Minibinder design against a Symbiodinium sulfotransferase domain-containing protein

The target was a sulfotransferase domain-containing protein from Symbiodinium.

Target sequence: MGERMFEGLWEVLGYNQYSVRTEPCYVKLDCRNWDSPVRFWFDFYSPEIHEEESRRAANRTLRLAGCVRNPLTMIASAYCYHHRGMEKWHPLFGRGEVVHMSPQVGLPYVAEQMTEMIENMTGLYEFERKDTLRIRYEIAVASSEGFDSEANRLLDFWLEGAQISPEDRQTALEGARIGDLHRHPGAQEPGHTNDADCEKTALRAAFAMPAPLLAKYQSFARRLGYPYTAEELLGTV

Starting binder sequence: GSFRRLLMAIAMFFLMMMFMMMGFGFDPGFEEDFLEEYEERRRRRGDDDDDLDPEDFYEAFMEFVESRQ

Predicted starting complex, target first:
Amino acid sequence: MGERMFEGLWEVLGYNQYSVRTEPCYVKLDCRNWDSPVRFWFDFYSPEIHEEESRRAANRTLRLAGCVRNPLTMIASAYCYHHRGMEKWHPLFGRGEVVHMSPQVGLPYVAEQMTEMIENMTGLYEFERKDTLRIRYEIAVASSEGFDSEANRLLDFWLEGAQISPEDRQTALEGARIGDLHRHPGAQEPGHTNDADCEKTALRAAFAMPAPLLAKYQSFARRLGYPYTAEELLGTV
Amino acid sequence: GSFRRLLMAIAMFFLMMMFMMMGFGFDPGFEEDFLEEYEERRRRRGDDDDDLDPEDFYEAFMEFVESRQ
């Protein structure tokens, strides 16, 4: 419901709050004053909205990018984050509700509240498409090299056909790196990271969810190309 | 200019994406409110329009997140 910050052509589109639409021919335009025609748009996306926007784009290029994460670990992290009660508001569930829930109660609750969002993420990114790019959380957080690899994939995708100097591209990559947790350890301050013991406990609780709900989340994980069994994710022998 | 808008979009993409994937929930209009605050911060200091200082952007983002906790 917010207002756009950037007037004109800046727009960012995405499922789970992030995606970008670009029109490469606009970036190639003679922009002597660099009022770039490249548009970035933040939005909540679904496969249905993506299809509609693709039709509206007509003969322009639409490029949607978003982040994906293993749905099973994603709900575990969401439970642990909101169980601490640090955030005052969340669009899918109230801050105070999860604080009072054990993992056995909290994981099914979080999973149910997040199902539509995660189903939309899965539907958008389960297949590789010419007009979409998925950035994998697990690669981006594993190392600074993994982060740079994913950031360069995003830049290649969004800037395909654009006339950008190598110097300006390097500046863009350096800007992206503020999201690299290994370069910015301050982002791991207590209000921004989860306790590893909580996340392991929550993940175990996710595998104890009612069978239909667990099977739904295992299907999401499998469709996105992630491990989805307790053996794979909990390290059981 | 337009290049600075690109830089800010990319920075916002990775910051918000990484936080959302860690379980952080943003209230509606968070991104617009932050970007407005950031541009005001830069105007107060008289900063050059074509440069994005990634560390300053990160610090402003973290301060804004804390203020809304």

All structures and effects described here were predicted by computation, and none was checked in the laboratory.

The first candidate carried L15H+Y58F. In the starting binder, the initial parent, L15 of helix 1 lay against target I178, and Y58 of helix 3 hydrogen-bonded to the backbone of target A187. The pair was expected to hurt. H15 hydrogen-bonded to target G179 instead, while F58, lacking a hydroxyl, left A187 for I178. Either a polar residue in a hydrophobic spot or the lost tyrosine bond could have been responsible.

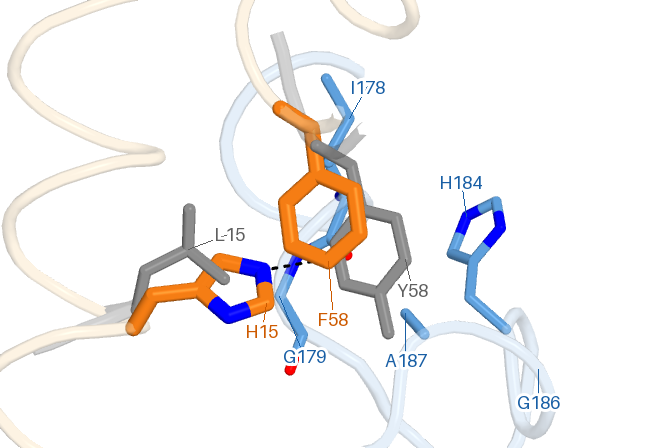
L15H+Y58F near target I178, G179 and A187, with old side chains gray, new ones orange and target residues blue. The close-ups each come from a single predicted structure, whose polar contacts are dashed; the discussion ignores those that don't recur across predictions.

F24Y altered a binder loop residue that rested on target Y81. The modelled interaction was essentially unchanged. Y24 kept that contact, suggesting that the ring mattered and the hydroxyl added little.

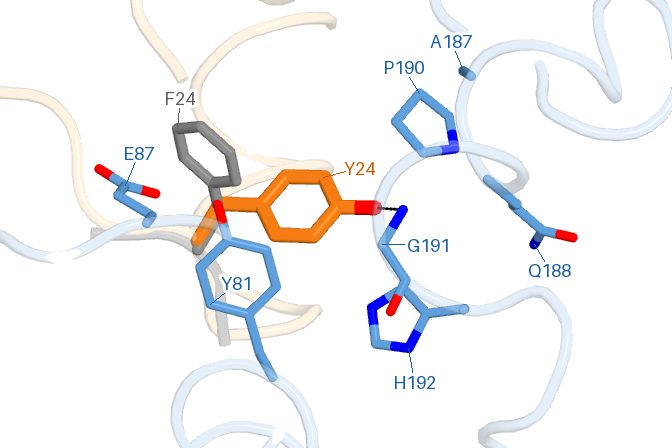
F24Y with target Y81, E87 and H192.

F19Y+F24Y repeated that edit and added a hydroxyl to helix 1, where F19 grazed target H192. Again no real change in binding was expected. Y19 brushed target L181 and A187, and Y24 touched Y81 and H192. Both sites seemed to tolerate a more polar ring.

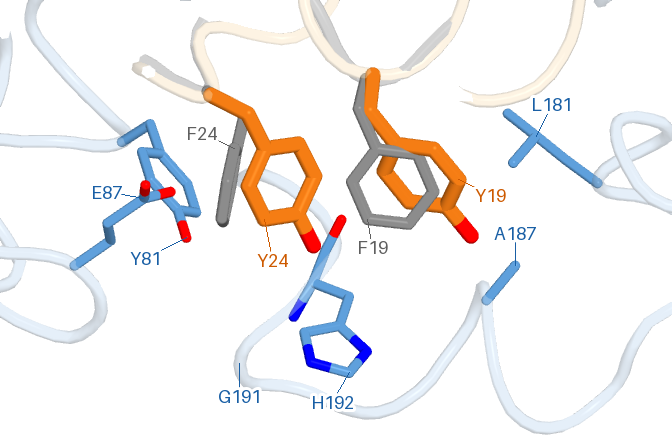
F19Y+F24Y with target Y81, L181, A187 and H192.

In I10E+F26Y, the binder's I10 had sat among target L155, W158 and A176, while its loop residue F26 only skimmed target Y18, E87, W89 and P91. This candidate was expected to be a much weaker binder. It could not be placed reliably on the target, so its contacts were unknown. Putting a charge in a hydrophobic patch was the likeliest cause, although F26Y was not tested separately.

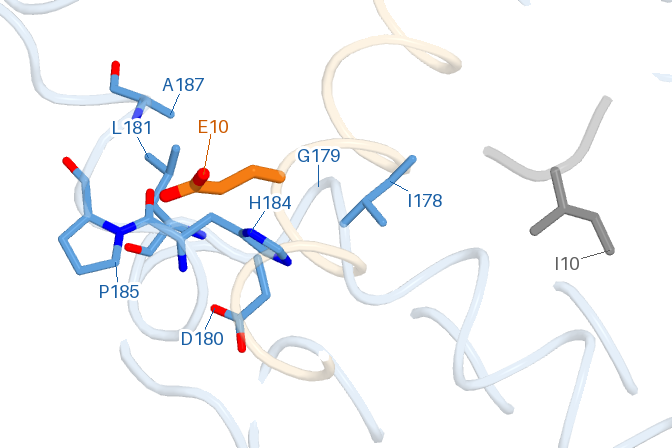
I10E, laid onto the parent's pose, with target I178, D180 and L181.

S2A+G25A changed S2, which hydrogen-bonded to the backbone of target W34, and the loop residue G25, whose backbone bonded to target E87. The modelled interaction held about level. The binder shifted, bringing A2 to target E3 and F6 and A25 to target H90 and P91. The new packing may have offset the lost bonds.

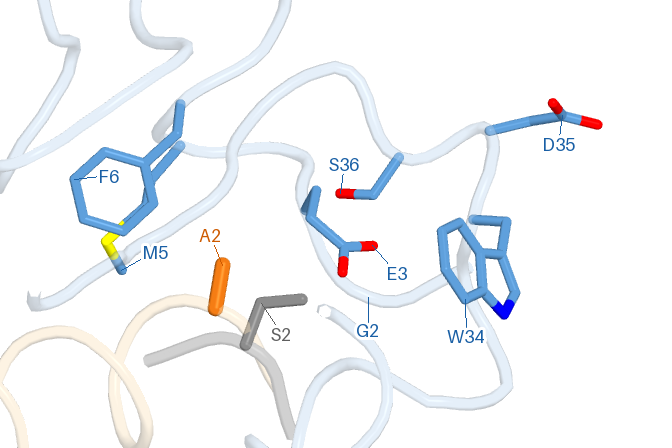
S2A with target E3, F6 and W34.

F24G removed the binder ring that lay on target Y81. The modelled interaction got weaker. G24 made only glancing contact with target Y81, E87 and H90, and binder F19 took up contact with Y81. Since tyrosine had been tolerated, the position probably needed an aromatic ring, though glycine may also have loosened the loop.

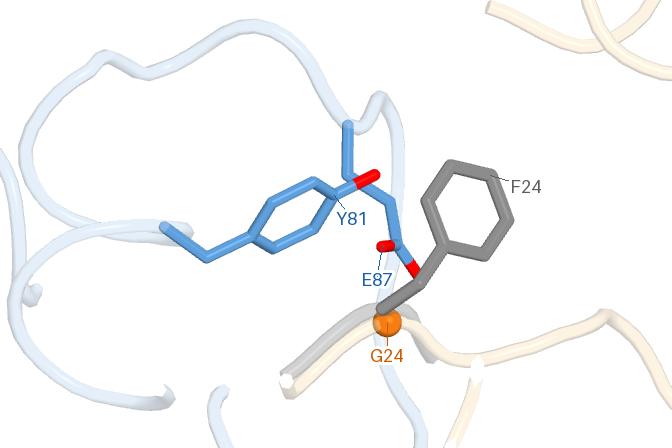
F24G with target Y81 and E87.

F14V+R68M shrank F14 of helix 1, which touched target F147, A151, L154 and A176, and replaced R68 of helix 3, which had no lasting target contact. The edits were expected neither to help nor to hurt. V14 kept target F147 and A176 and reached G179, while M68 stayed unengaged. A smaller hydrophobic residue apparently sufficed once the binder had resettled.

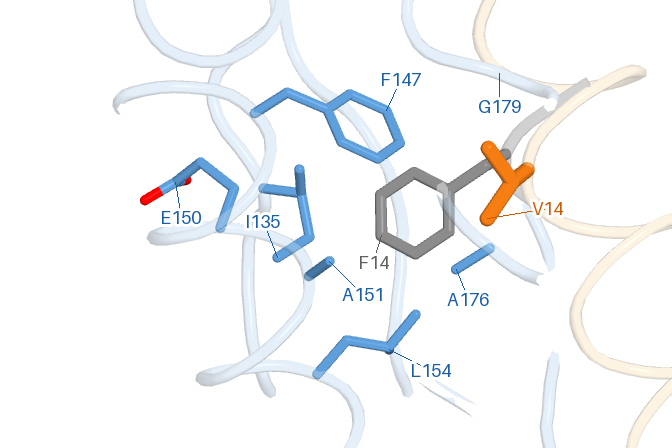
F14V with target F147, A151, L154, A176 and G179.

M12L+A60D edited M12 of helix 1, which lay against target F42, and A60 of helix 3, which made no persistent contact. The candidate was expected to be a stronger binder and became the parent. L12 touched both F40 and F42 in a target loop, and binder M16 and M17 also reached F42, while D60 stayed clear. Branched leucine may have fitted these rings better, but an indirect effect of D60 could not be excluded.

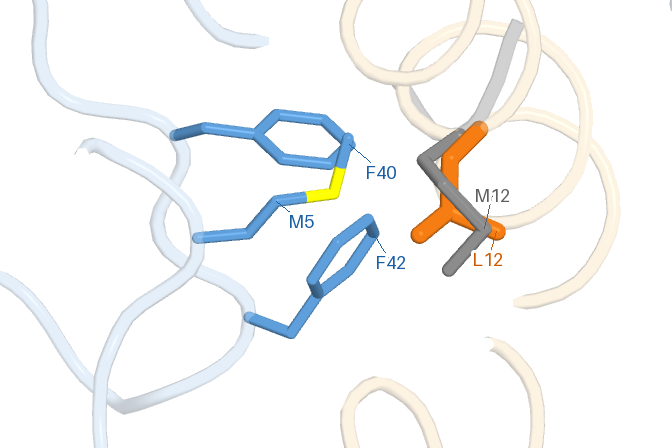
M12L with target M5, F40 and F42.

S2A+F3L changed the start of helix 1, where S2 now touched target V12 and F3 lay on target D168 and T171. Predicted binding stayed about the same. A2 had no stable partner and L3 kept only D168, while binder L6 gained target A172. This end of the helix appeared forgiving.

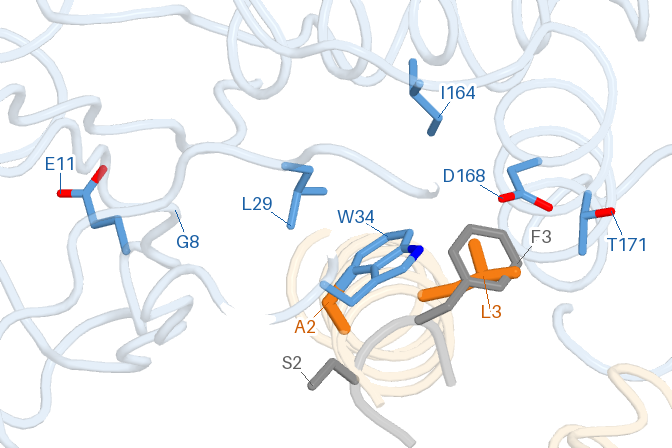
S2A+F3L with target W34, D168 and T171.

M22Q put an amide at the end of helix 1, where M22 touched target Y137 and L181. The modelled interaction hardly moved. Q22 kept Y137 and lost L181, so a polar side chain of similar length seemed acceptable.

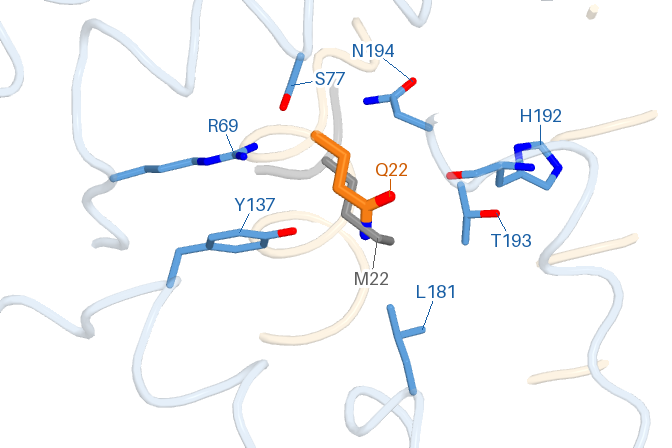
M22Q with target Y137, L181 and H192.

I10V trimmed the binder residue lodged against target L155, W158 and A176. It was expected to make little difference. V10 lost L155 but held the other contacts. Together with the glutamate candidate, this suggested that hydrophobic character mattered more here than exact size.

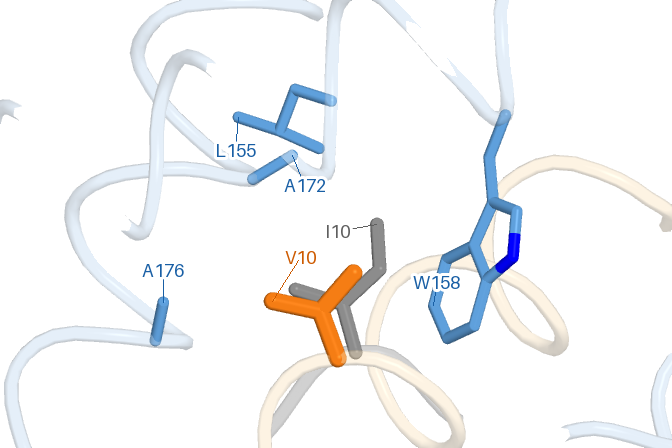
I10V with target L155, W158 and A176.

F19Y+G25P changed F19, then resting on target A187, and G25, whose backbone bonded to target E87. The result was expected to be a weaker binder. Y19 hydrogen-bonded to target H192, P25 moved to target Y18 and H90, and binder L12 and M16 lost their respective contacts with target F40 and F42. Because F19Y had been tolerated earlier, proline's rigid backbone was the more likely cause.

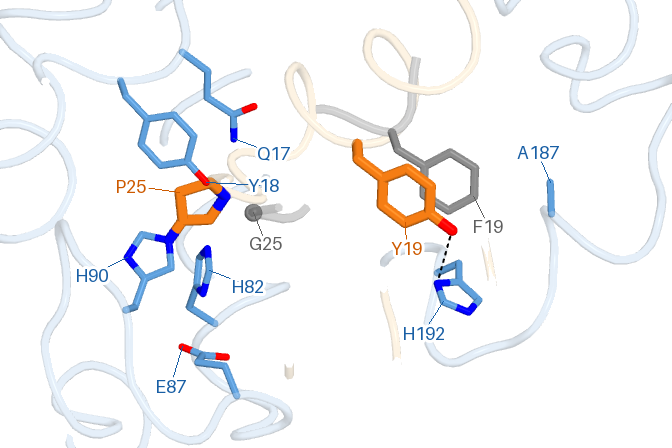
F19Y+G25P with target Y18, E87, H90 and H192.

L7V shortened a helix 1 residue that pressed against target T171 and A172. The modelled interaction got stronger, and the edit was carried forward. V7 itself only brushed target T171, A172 and G175, but binder F3, L15 and P54 gained target I164, G179 and I178 respectively, while some other contacts lapsed. The smaller side chain may have let the binder seat better along this helical surface.

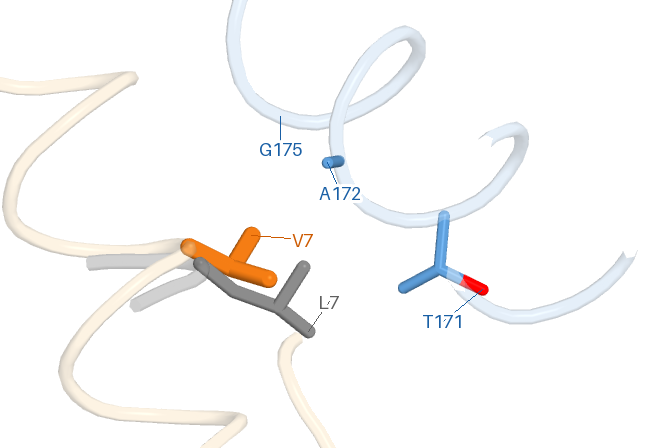
L7V with target T171, A172 and G175.

I10V+M62E again trimmed I10, still against target L155, W158 and A176, and replaced M62 of helix 3, which touched target H192. The combination was expected to hurt. V10 lost L155 as before, and E62 sat near the similarly charged target E189. Repulsion was the likely reason, since I10V alone had been neutral, albeit in an earlier parent.

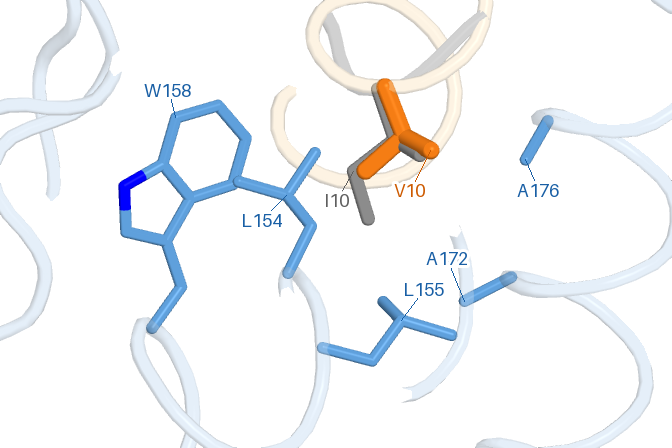
I10V with target L155, W158 and A176.

F19Y+P54L edited F19, now against target L181, and P54 of helix 3, which touched target I178. This candidate was expected to bind more strongly and replaced the parent. Y19 lay on target A187, and L54 stretched across target E174, G175 and I178. The broader leucine contact plausibly explained the gain, as earlier candidates with F19Y had shown none, but neither edit was isolated.

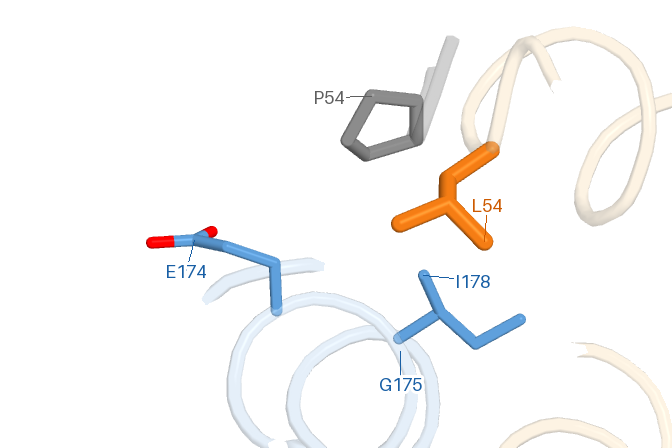
P54L with target E174, G175 and I178.

G25M+E36D changed G25, by now only skimming target H82, E87 and H90, and E36 of helix 2, which had no regular target partner. The modelled interaction weakened. M25 bonded through its backbone to target H90 and reached M117, while D36 remained unengaged. Binder V7, M18 and Y19 lost target T171, A140 and A187 respectively. The long side chain may have pulled the binder out of position, although aspartate could also have destabilized helix 2.

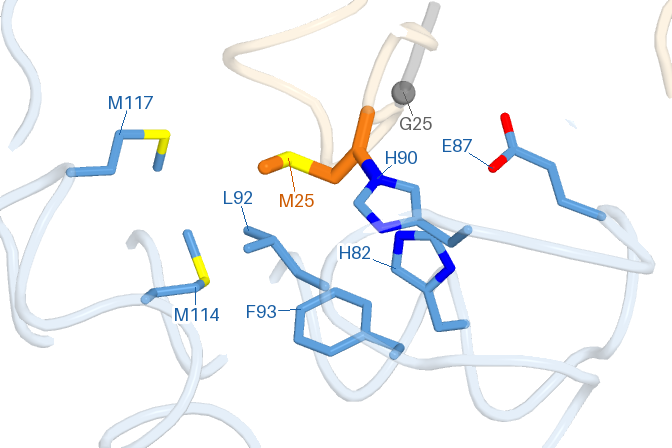
G25M with target H82, E87, H90 and M117.

The best design combined L7V+M12L+F19Y+P54L+A60D. It was expected to be a much stronger binder than the start, and its interface was modelled with confidence.

Final binder sequence: GSFRRLVMAIALFFLMMMYMMMGFGFDPGFEEDFLEEYEERRRRRGDDDDDLDLEDFYEDFMEFVESRQ

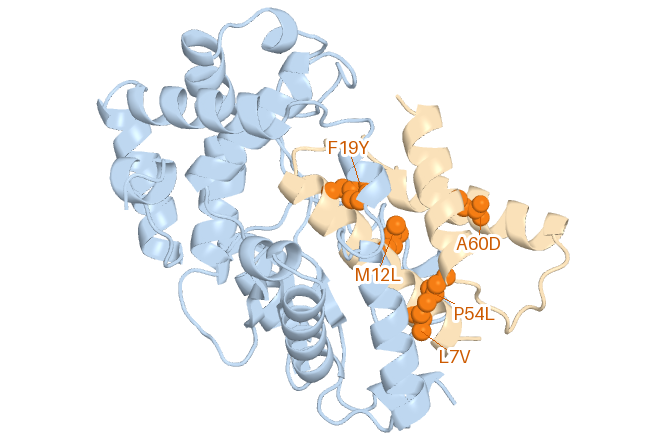
The final complex, with the target pale blue, the binder pale orange and side chains that differ from the start as orange spheres.

Overall, the predictions favored a largely hydrophobic helix 1 as the core of the interface. Binder I10, F13 and F14 covered the patch around target F147, L154, L155, W158 and A176, and valine was tolerated at 10 or 14. Binder A11 and L15 met target I178, while M17, M18 and M21 covered the region around target C67 and Y137, with M21 also bonding to the backbone-accessible R69 site. These methionines were never edited, so their preferences remained unknown. Position 7 favored valine over leucine beside target T171. Leucine at 12 came with a predicted gain, although it had no firm target contact in the final model.

Beyond helix 1, the predictions favored an aromatic residue at binder position 24 against target Y81, and glycine or alanine at 25. In helix 3 they favored leucine at 54 and tyrosine at 58 against target I178, and an uncharged residue at 62. They argued against glycine at 24 and, less firmly because these edits came in pairs, against a charge at 10, proline or methionine at 25, an acid near target E189, and L15H+Y58F.